# Substitutions in a nanobody designed against DNA polymerase subunit beta

The target was DNA polymerase subunit beta from the TACK group, possibly a single domain of it.

Target sequence: MLQKWRTYVKKIAKAFKKELPDAEIYIFGSVTEGREVGGSDVDILVVSNLLPSSNLERAKLKAKIEKDLKLPLYHPFEMHLANKEEAKHYLKHVKKLEKLNKTSAHS

Starting nanobody, numbered sequentially along the chain: QVQLQESGGGLVQAGGSLRLSCAASGYIYIIHMTGWYRQAPGKEREFVAAIRDDGRTGYADSVKGRFTISRDNAKNTVYLQMNSLKPEDTAVYYCAAYDKYDPGYRYWGQGTQVTVSS

Predicted structure:
């Protein structure tokens, strides 16, 4: 799964855009810096103004994405959900963000 | 079941304005978000704008600053005010309502044609 992480990230991004059609998707962490080793996580930031404010509803959304993609319980993808205000924290403190190319919001 | 009825489409010259309406009926209590999508011939359907039941809004980059989504809860109607229209805005516009109990499921209207002439 980690060796094919870009393929899975694209699938995860497409699934989030279906639920949050204004979403912008970023990746960061060791895999984007070329420093990946065994056990590395792939960090995914999902930024959307349509994101529910409730932590419970955000957790339900993440669980739905994991279920729809049939991700195993211990998958390497760390999914961070933020509205634009919360995303300022990631933009300030993350060394390198890679924005994913646009995907169609086709249903 | 939820039914959606779009209206307000038509022919307009570039730089003009239109307001689209999406009236919802039926079991409207299951809707948590309503939005607009558009599809030009030979292209994939694309997101335009959406409004949540709590009033938060989201827009595609291509329409930010020109289009405004709003809701009138008394009429169960969502509006898309489209200003500064361009020929590339030409498409069939579809209203979509999101089911709060079946995430990912959307109810669709039949669409309304918008044509922007140069």
């Amino acid at each position: 799964m980690l060796q094919k992480w870009r393929t899975y990230v694209k699938k995860i991004a497409k699934a989030f855009k279906k639920e949050l059609p204004d979403a912008e998707i970023y990746i960061f962490g060791s895999v984007t810096e070329g420093r990946e080793v065994g056990g590395s996580d792939v960090d995914i930031l999902v930024v959307s103004n349509l994101l529910p404010s409730s932590n419970l509803e955000r957790a339900k959304l993440k669980a739905k994405i994991e279920k729809d993609l049939k991700l195993p319980l211990y998958h390497p993808f760390e999914m961070h959900l933020a509205n634009k205000e919360e995303a300022k924290h990631y933009l300030k403190h993350v060394k390198k963000l890679e924005k994913l190319n646009k995907t169609s919001a086709h249903s | 079941q939820v039914q959606l009825q779009e209206s307000g489409g038509g022919l307009v010259q570039a730089g003009g304005s239109l307001r689209l309406s999406c009236a919802a009926s039926g079991y409207i209590y299951i809707i948590h978000m309503t939005g607009w999508y558009r599809q030009a011939p030979g292209k994939e359907r694309e997101f335009v704008a959406a409004i949540r039941d709590d009033g938060r809004t989201g827009y595609a980059d291509s329409v930010k600053g020109r289009f405004t989504i709003s809701r009138d809860n008394a009429k169960n109607t969502v509006y898309l005010q489209m200003n500064s229209l361009k020929p590339e805005d030409t498409a069939v516009y579809y209203c979509a309502a999101y089911d709060k109990y079946d995430p990912g499921y959307r109810y669709w209207g039949q669409g309304t044609q918008v044509t922007v002439s140069s």

All structures and binding effects were predicted from modelled interfaces, not measured.

## 1. Position 57

Provided isoleucine stood in place of the binder's Thr57, its hold on the target was predicted to stay about the same. Both side chains at this CDR2 position only grazed Asn49 and Leu50 in a target loop, so the extra hydrophobicity probably had little surface to bury. Thr57 was retained.

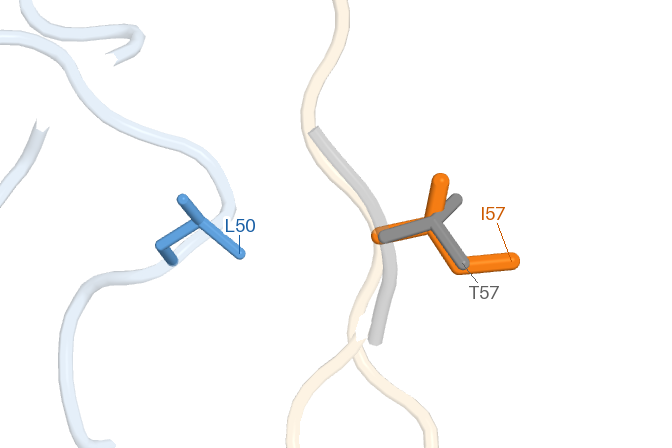
Isoleucine in place of Thr57 near target Leu50, with the old side chain gray, the new one orange and the target blue. These views use one predicted model apiece and draw its polar contacts as dashes; some don't hold up in repeat predictions, and the text doesn't count them.

## 2. Position 103

With phenylalanine in place of Pro103 in CDR3, predicted binding went up. Proline had rested against Lys64 in a target helix, whereas phenylalanine also reached Leu61. The larger ring plausibly covered both the leucine and the hydrocarbon stem of the lysine. Binder Arg45 also gained contact with target Ser107, and this mutant became the best design so far.

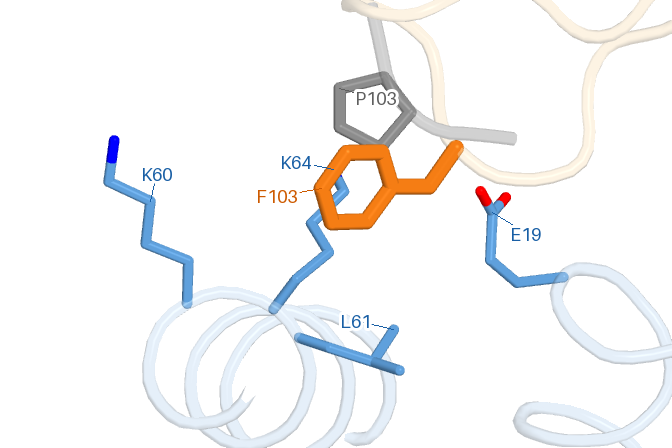
Phenylalanine in place of Pro103, with target Glu19, Lys60, Leu61 and Lys64.

## 3. Position 52

Following the substitution of leucine for Arg52 in CDR2, the target was predicted to be bound far worse than by the best design so far. Arginine had hydrogen-bonded to the backbone of target Leu50 and lain against Leu50 and Pro52. The mutant could not be placed reliably, but leucine's inability to donate a side-chain hydrogen bond offered a likely explanation. Arg52 stayed.

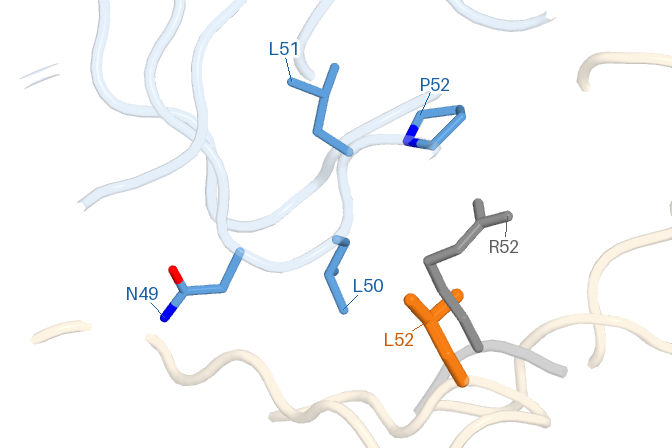
Leucine in place of Arg52, beside target Asn49 to Pro52.

## 4. Position 56

Serine in place of Arg56 in CDR2 left the predicted hold essentially unchanged. Arginine's hydrogen bond to the backbone of target Asn49 gave way to glancing contact with Asn49 and Leu50, and binder Arg45 lost target Ser107. Neither interaction seemed to matter much. The substitution was not adopted.

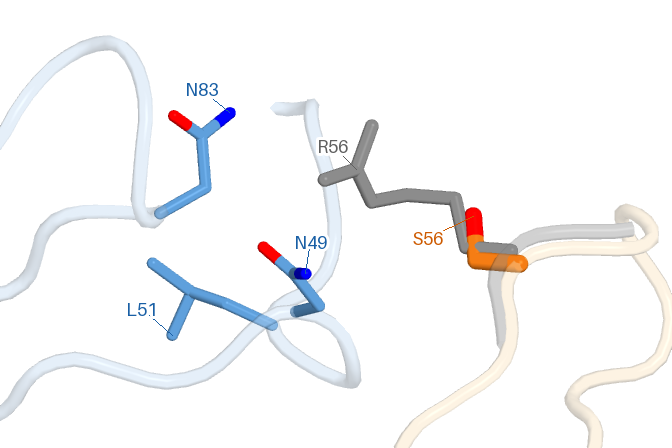
Serine in place of Arg56, with target Asn49, Leu51 and Asn83.

## 5. Position 32

When lysine was put in place of His32 in CDR1, predicted binding went down. Histidine had hydrogen-bonded to target Glu19, which lysine scarcely reached despite its complementary charge. Binder Tyr98 and Arg45 also lost their contacts with target Pro21 and Ser107, respectively. The flexible lysine may have suited this pose less well, and histidine was kept.

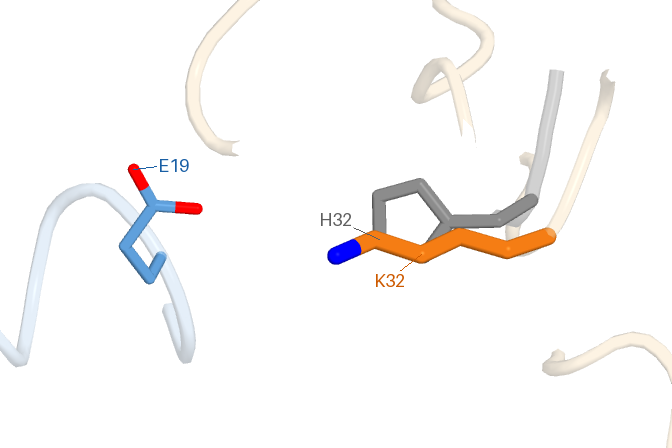
Lysine in place of His32, near target Glu19.

## 6. Position 106

With serine in place of Arg106 in CDR3, the target was predicted to be bound less well than by the best design so far. Arginine had hydrogen-bonded to the backbone of the target's terminal Ser107, while serine, probably too short, made no lasting contact. The links from binder Arg56 to target Asn49 and binder Tyr98 to target Pro21 also disappeared. Arg106 remained.

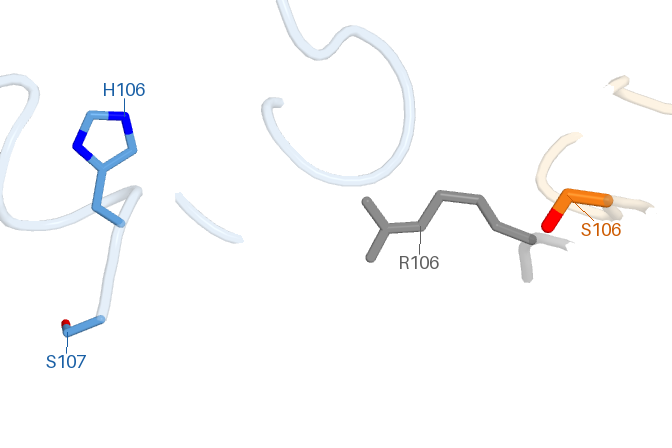
Serine in place of Arg106, with target His106 and Ser107.

## 7. Position 56

Provided lysine stood in place of Arg56, the modelled hold remained much as it was. The hydrogen bond moved from the backbone of target Asn49 to target Ser53, and binder Arg45 again lost target Ser107. Together with the serine mutant, this suggested a tolerant position. Arginine was left in place.

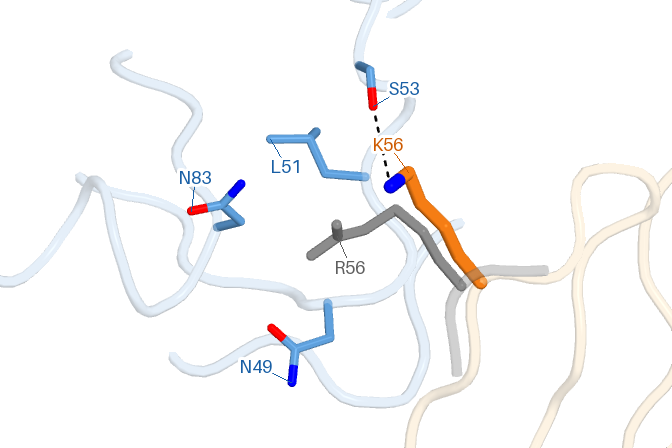
Lysine in place of Arg56, with target Asn49, Leu51, Ser53 and Asn83.

## 8. Position 105

With phenylalanine in place of Tyr105 in CDR3, predicted binding rose. Tyrosine had made no persistent contact, but phenylalanine settled against Pro21 in a target loop. Removing the hydroxyl may have let the ring approach this nonpolar surface.

Binder Tyr98 moved from Pro21 to lie against and hydrogen-bond to target Glu19, and binder Phe103 added target Lys60, although binder Arg45 lost target Ser107. This mutant became the best design so far.

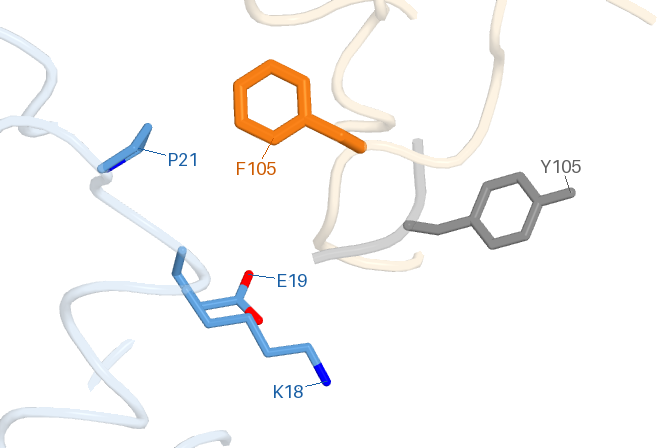
Phenylalanine in place of Tyr105, with the old binder overlaid on the new pose near target Lys18, Glu19 and Pro21.

## 9. Positions 29, 32 and 57

Following the substitution of phenylalanine for Tyr29 in CDR1, lysine for His32 and isoleucine for Thr57, the target was predicted to be bound about as well as before. Position 29 stayed clear of the target, and position 57 remained peripheral.

Binder His32 now only brushed target Pro52, so it had no bond to Glu19 to lose, and lysine formed a salt bridge with target Glu57. That gain may have been offset as binder Arg52 and Arg56 lost their links to target Pro52 and Asn49, respectively. The mutant was not adopted.

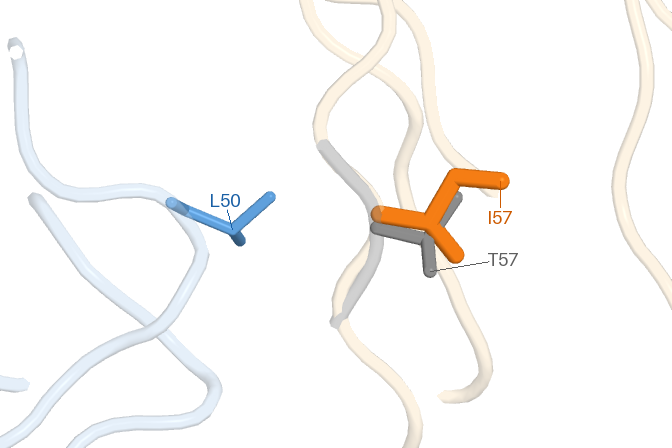
Isoleucine in place of Thr57, beside target Leu50.

## 10. Position 103

With isoleucine in place of Phe103, the binder's hold was predicted to loosen greatly. Phenylalanine had spanned target Lys60, Leu61 and Lys64, whereas isoleucine lay among target Lys18, Glu19, Lys64 and Asp68, all charged. The backbone hydrogen bond from binder Gly104 to target Glu19 was also lost. Hydrophobicity alone appeared insufficient, and Phe103 was kept.

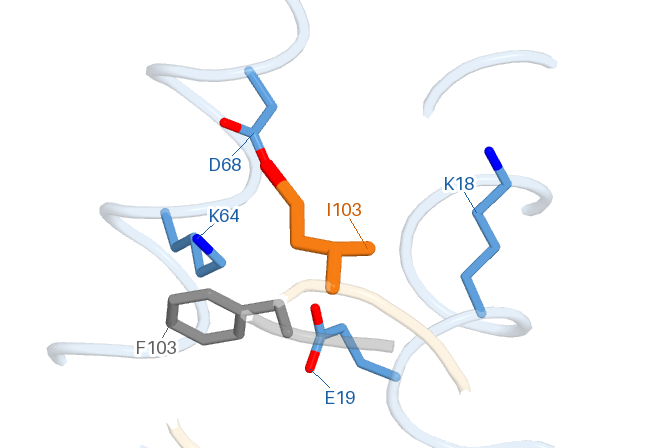
Isoleucine in place of Phe103, with the old binder overlaid on the new pose near target Lys18, Glu19, Lys64 and Asp68.

## 11. Positions 57, 101 and 102

When isoleucine was put in place of Thr57, glutamate in place of Tyr101 and alanine in place of Asp102, predicted binding went up. The contacts did not explain this. Position 57 still skimmed target Asn49 and Leu50, while in CDR3 position 101 had no stable partner and position 102 hardly met target Lys64. No single substitution could be credited, and all three entered the best design so far.

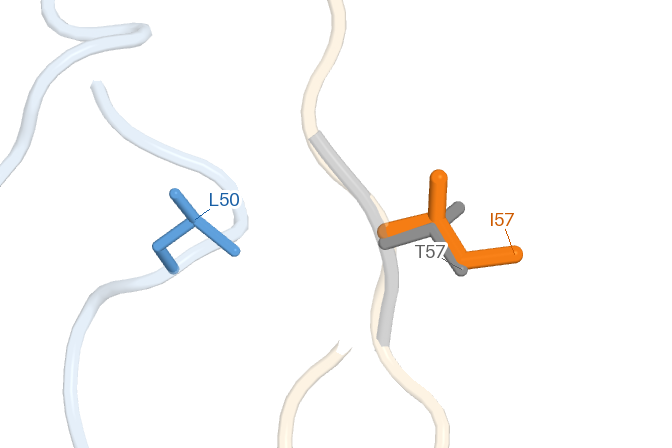
Isoleucine in place of Thr57, with target Leu50.

## 12. Positions 57, 103 and 105

With valine in place of Ile57, tyrosine in place of Phe103 and arginine in place of Phe105, the target was predicted to be bound worse than by the best design so far. Valine remained peripheral. Tyrosine met target Glu19 and Lys64 but not Lys60 or Leu61, and arginine abandoned target Pro21, which binder Met33 picked up. Binder Tyr98 also lost Glu19. The more polar CDR3 side chains probably fitted poorly, though their effects were inseparable. None was kept.

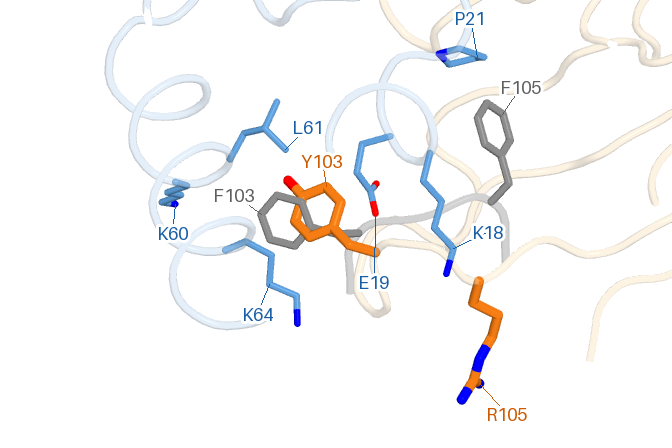
Tyrosine and arginine in place of Phe103 and Phe105, with target Glu19, Pro21, Lys60, Leu61 and Lys64.

## 13. Positions 52, 98 and 102

With glutamine in place of Arg52, phenylalanine in place of Tyr98 and valine in place of Ala102, the predicted hold loosened sharply. Glutamine preserved the bond to the target's Leu50 backbone but lost Pro52, and valine made no sustained contact.

Lacking a hydroxyl, Phe98 could not hydrogen-bond to target Glu19 and lay against target Pro21 instead. Binder Phe105 lost Pro21, and binder Phe103 traded target Lys60 for Glu19. This CDR3 rearrangement may have contributed, but no one substitution could be blamed. The mutant was set aside.

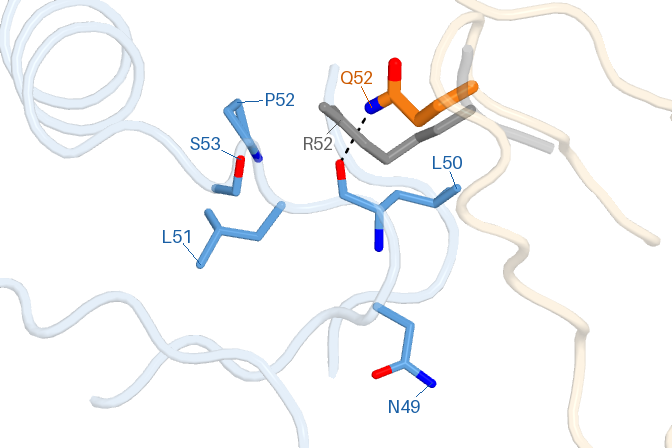
Glutamine in place of Arg52, beside target Asn49 to Ser53.

## 14. Positions 56, 58 and 105

When serine was put in place of Arg56, leucine in place of Gly58 and leucine in place of Phe105, predicted binding fell steeply. No dependable pose emerged. Serine had been tolerated alone, which cast suspicion on the leucines. One might have crowded target Asp22 and Leu50, which Gly58 in CDR2 had lightly touched, while the other removed the ring from target Pro21. All three were discarded.

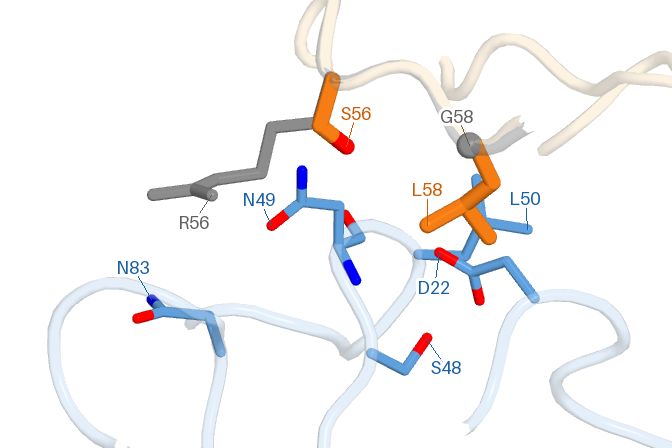
Leucine in place of Gly58 and serine in place of Arg56, overlaid on the earlier pose near target Asp22, Asn49, Leu50 and Asn83.

## 15. Position 33

Following the substitution of valine for Met33 in CDR1, the target was predicted to be bound about as well as by the best design so far. Both side chains rested against target Leu50, suggesting that a smaller nonpolar group sufficed. A new hydrogen bond from the binder's Ile57 backbone to target Asn49 brought no clear benefit, and Met33 stayed.

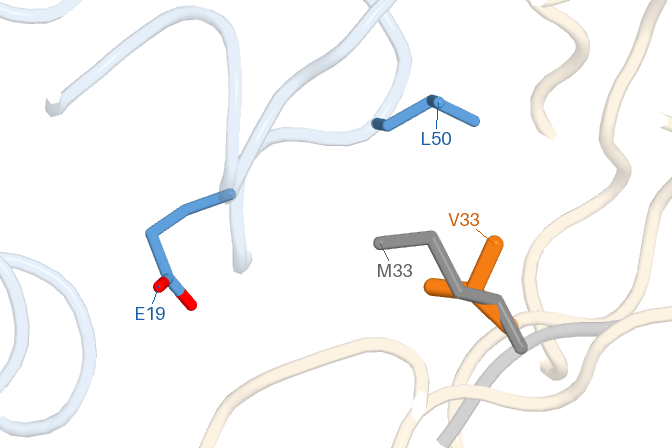
Valine in place of Met33, with target Glu19 and Leu50.

## 16. Position 98

Provided serine stood in place of Tyr98, the hold was predicted to loosen. Tyrosine had lain against target Glu19 and hydrogen-bonded to it, whereas serine's hydroxyl apparently could not reach. The pose shifted, binder Phe103 lost target Lys60, and binder Arg52 moved its bond from the target's Leu50 backbone to that of Leu51. Tyr98 was retained.

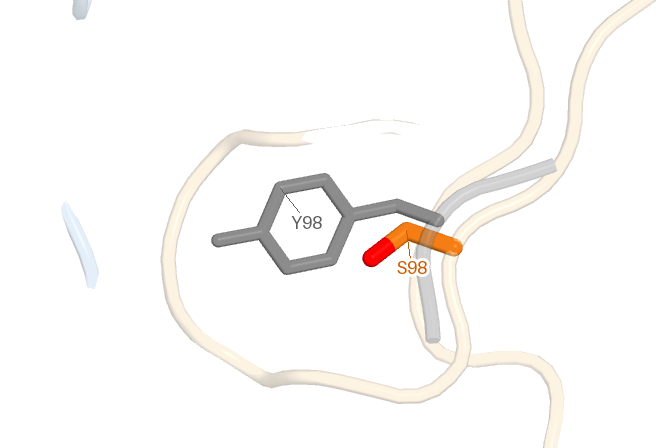
Serine in place of Tyr98, with the old binder overlaid on the new pose and no target residue near enough to draw.

## 17. Position 102

With glutamate in place of Ala102, predicted binding stayed level. Like alanine, glutamate only grazed target Lys64, and the opposite charges formed no salt bridge. The side chain probably remained largely in solvent. Alanine was kept.

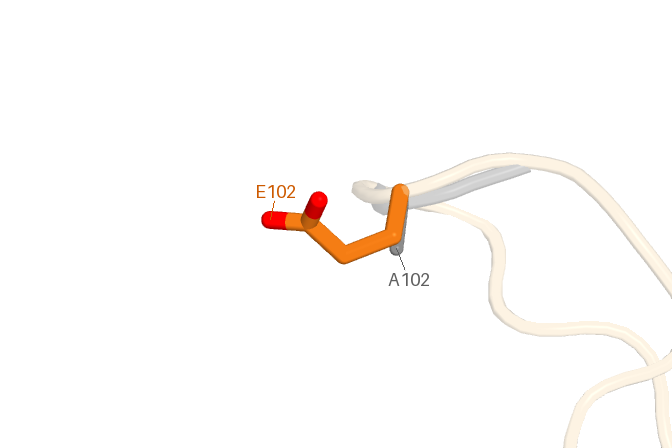
Glutamate in place of Ala102, with no target residue near enough to draw.

## 18. Position 52

Following the substitution of asparagine for Arg52, the target was predicted to be bound better than by the best design so far. Arginine had bonded to the target's Leu50 backbone. Asparagine bonded instead to the backbone of Asn49 and Leu51, keeping contact with Leu50 but giving up Pro52.

Binder His32 took over both the Leu50 backbone bond and the Pro52 contact, and the binder's Ile57 backbone bonded to Asn49. Like-charge encounters between binder Asp61 and target Glu24, and binder Arg106 and target Lys64, disappeared. The compact amide probably let the loops fit more closely, and it was carried forward.

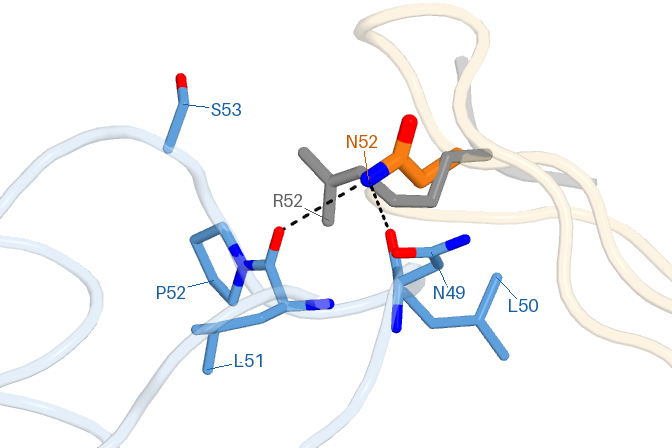
Asparagine in place of Arg52, beside target Asn49 to Ser53.

## 19. Positions 52, 98 and 103

With isoleucine in place of Asn52 and arginine in place of both Tyr98 and Phe103, the hold was predicted to loosen greatly. Isoleucine still touched target Leu50 but lost both hydrogen bonds. Arg98 and Arg103 formed salt bridges with target Glu19 and Asp68, respectively, yet both approached the like charge of target Lys64. The pose shifted, and binder His32 lost target Leu50 and Pro52. These combined costs presumably outweighed the salt bridges, and the mutant was dropped.

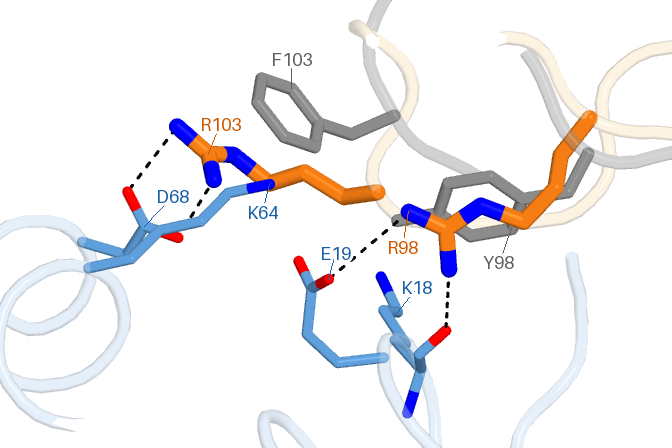
Arginine in place of Tyr98 and Phe103, with the old binder overlaid on the new pose near target Lys18, Glu19, Lys64 and Asp68.

## The final design and what the target favored

Mutant 18 was the best overall, carrying Asn52, Ile57, Glu101, Ala102, Phe103 and Phe105. Its interface was modelled with confidence, and its predicted binding was far better than that of the starting nanobody.

Final sequence: QVQLQESGGGLVQAGGSLRLSCAASGYIYIIHMTGWYRQAPGKEREFVAAINDDGRIGYADSVKGRFTISRDNAKNTVYLQMNSLKPEDTAVYYCAAYDKEAFGFRYWGQGTQVTVSS

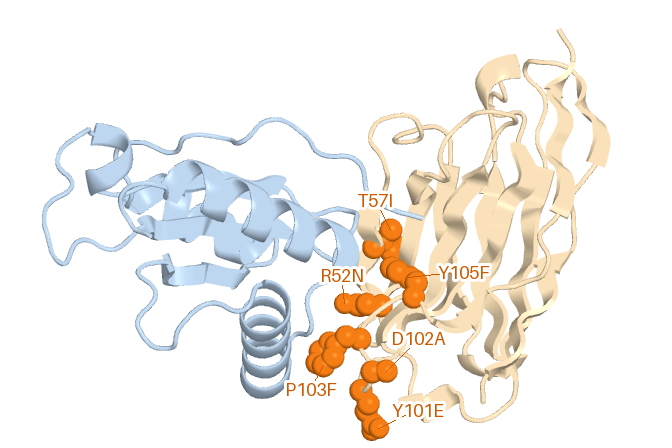
The final complex, with the target pale blue, the binder pale orange and the substituted side chains as orange spheres.

At the target loop from Asn49 to Ser53, the predictions favored hydrogen bonds to the backbone, best supplied by asparagine at binder position 52 with support from His32. Small or flexible nonpolar side chains at binder positions 33 and 50 covered target Leu50.

In CDR3, they favored phenylalanine at 103 against target Lys60, Leu61 and Lys64, and phenylalanine at 105 against target Pro21, which the binder's framework Phe47 also touched. Target Glu19 was best served by Tyr98 and the Gly104 backbone. Binder positions 56, 57 and 102 tolerated several side chains.

The predictions argued against an aliphatic residue at binder position 52, isoleucine at 103, and serine at 98 or 106. Bulk at 58 and added positive charge near target Lys64 were also suspect, although both were tested only alongside other substitutions.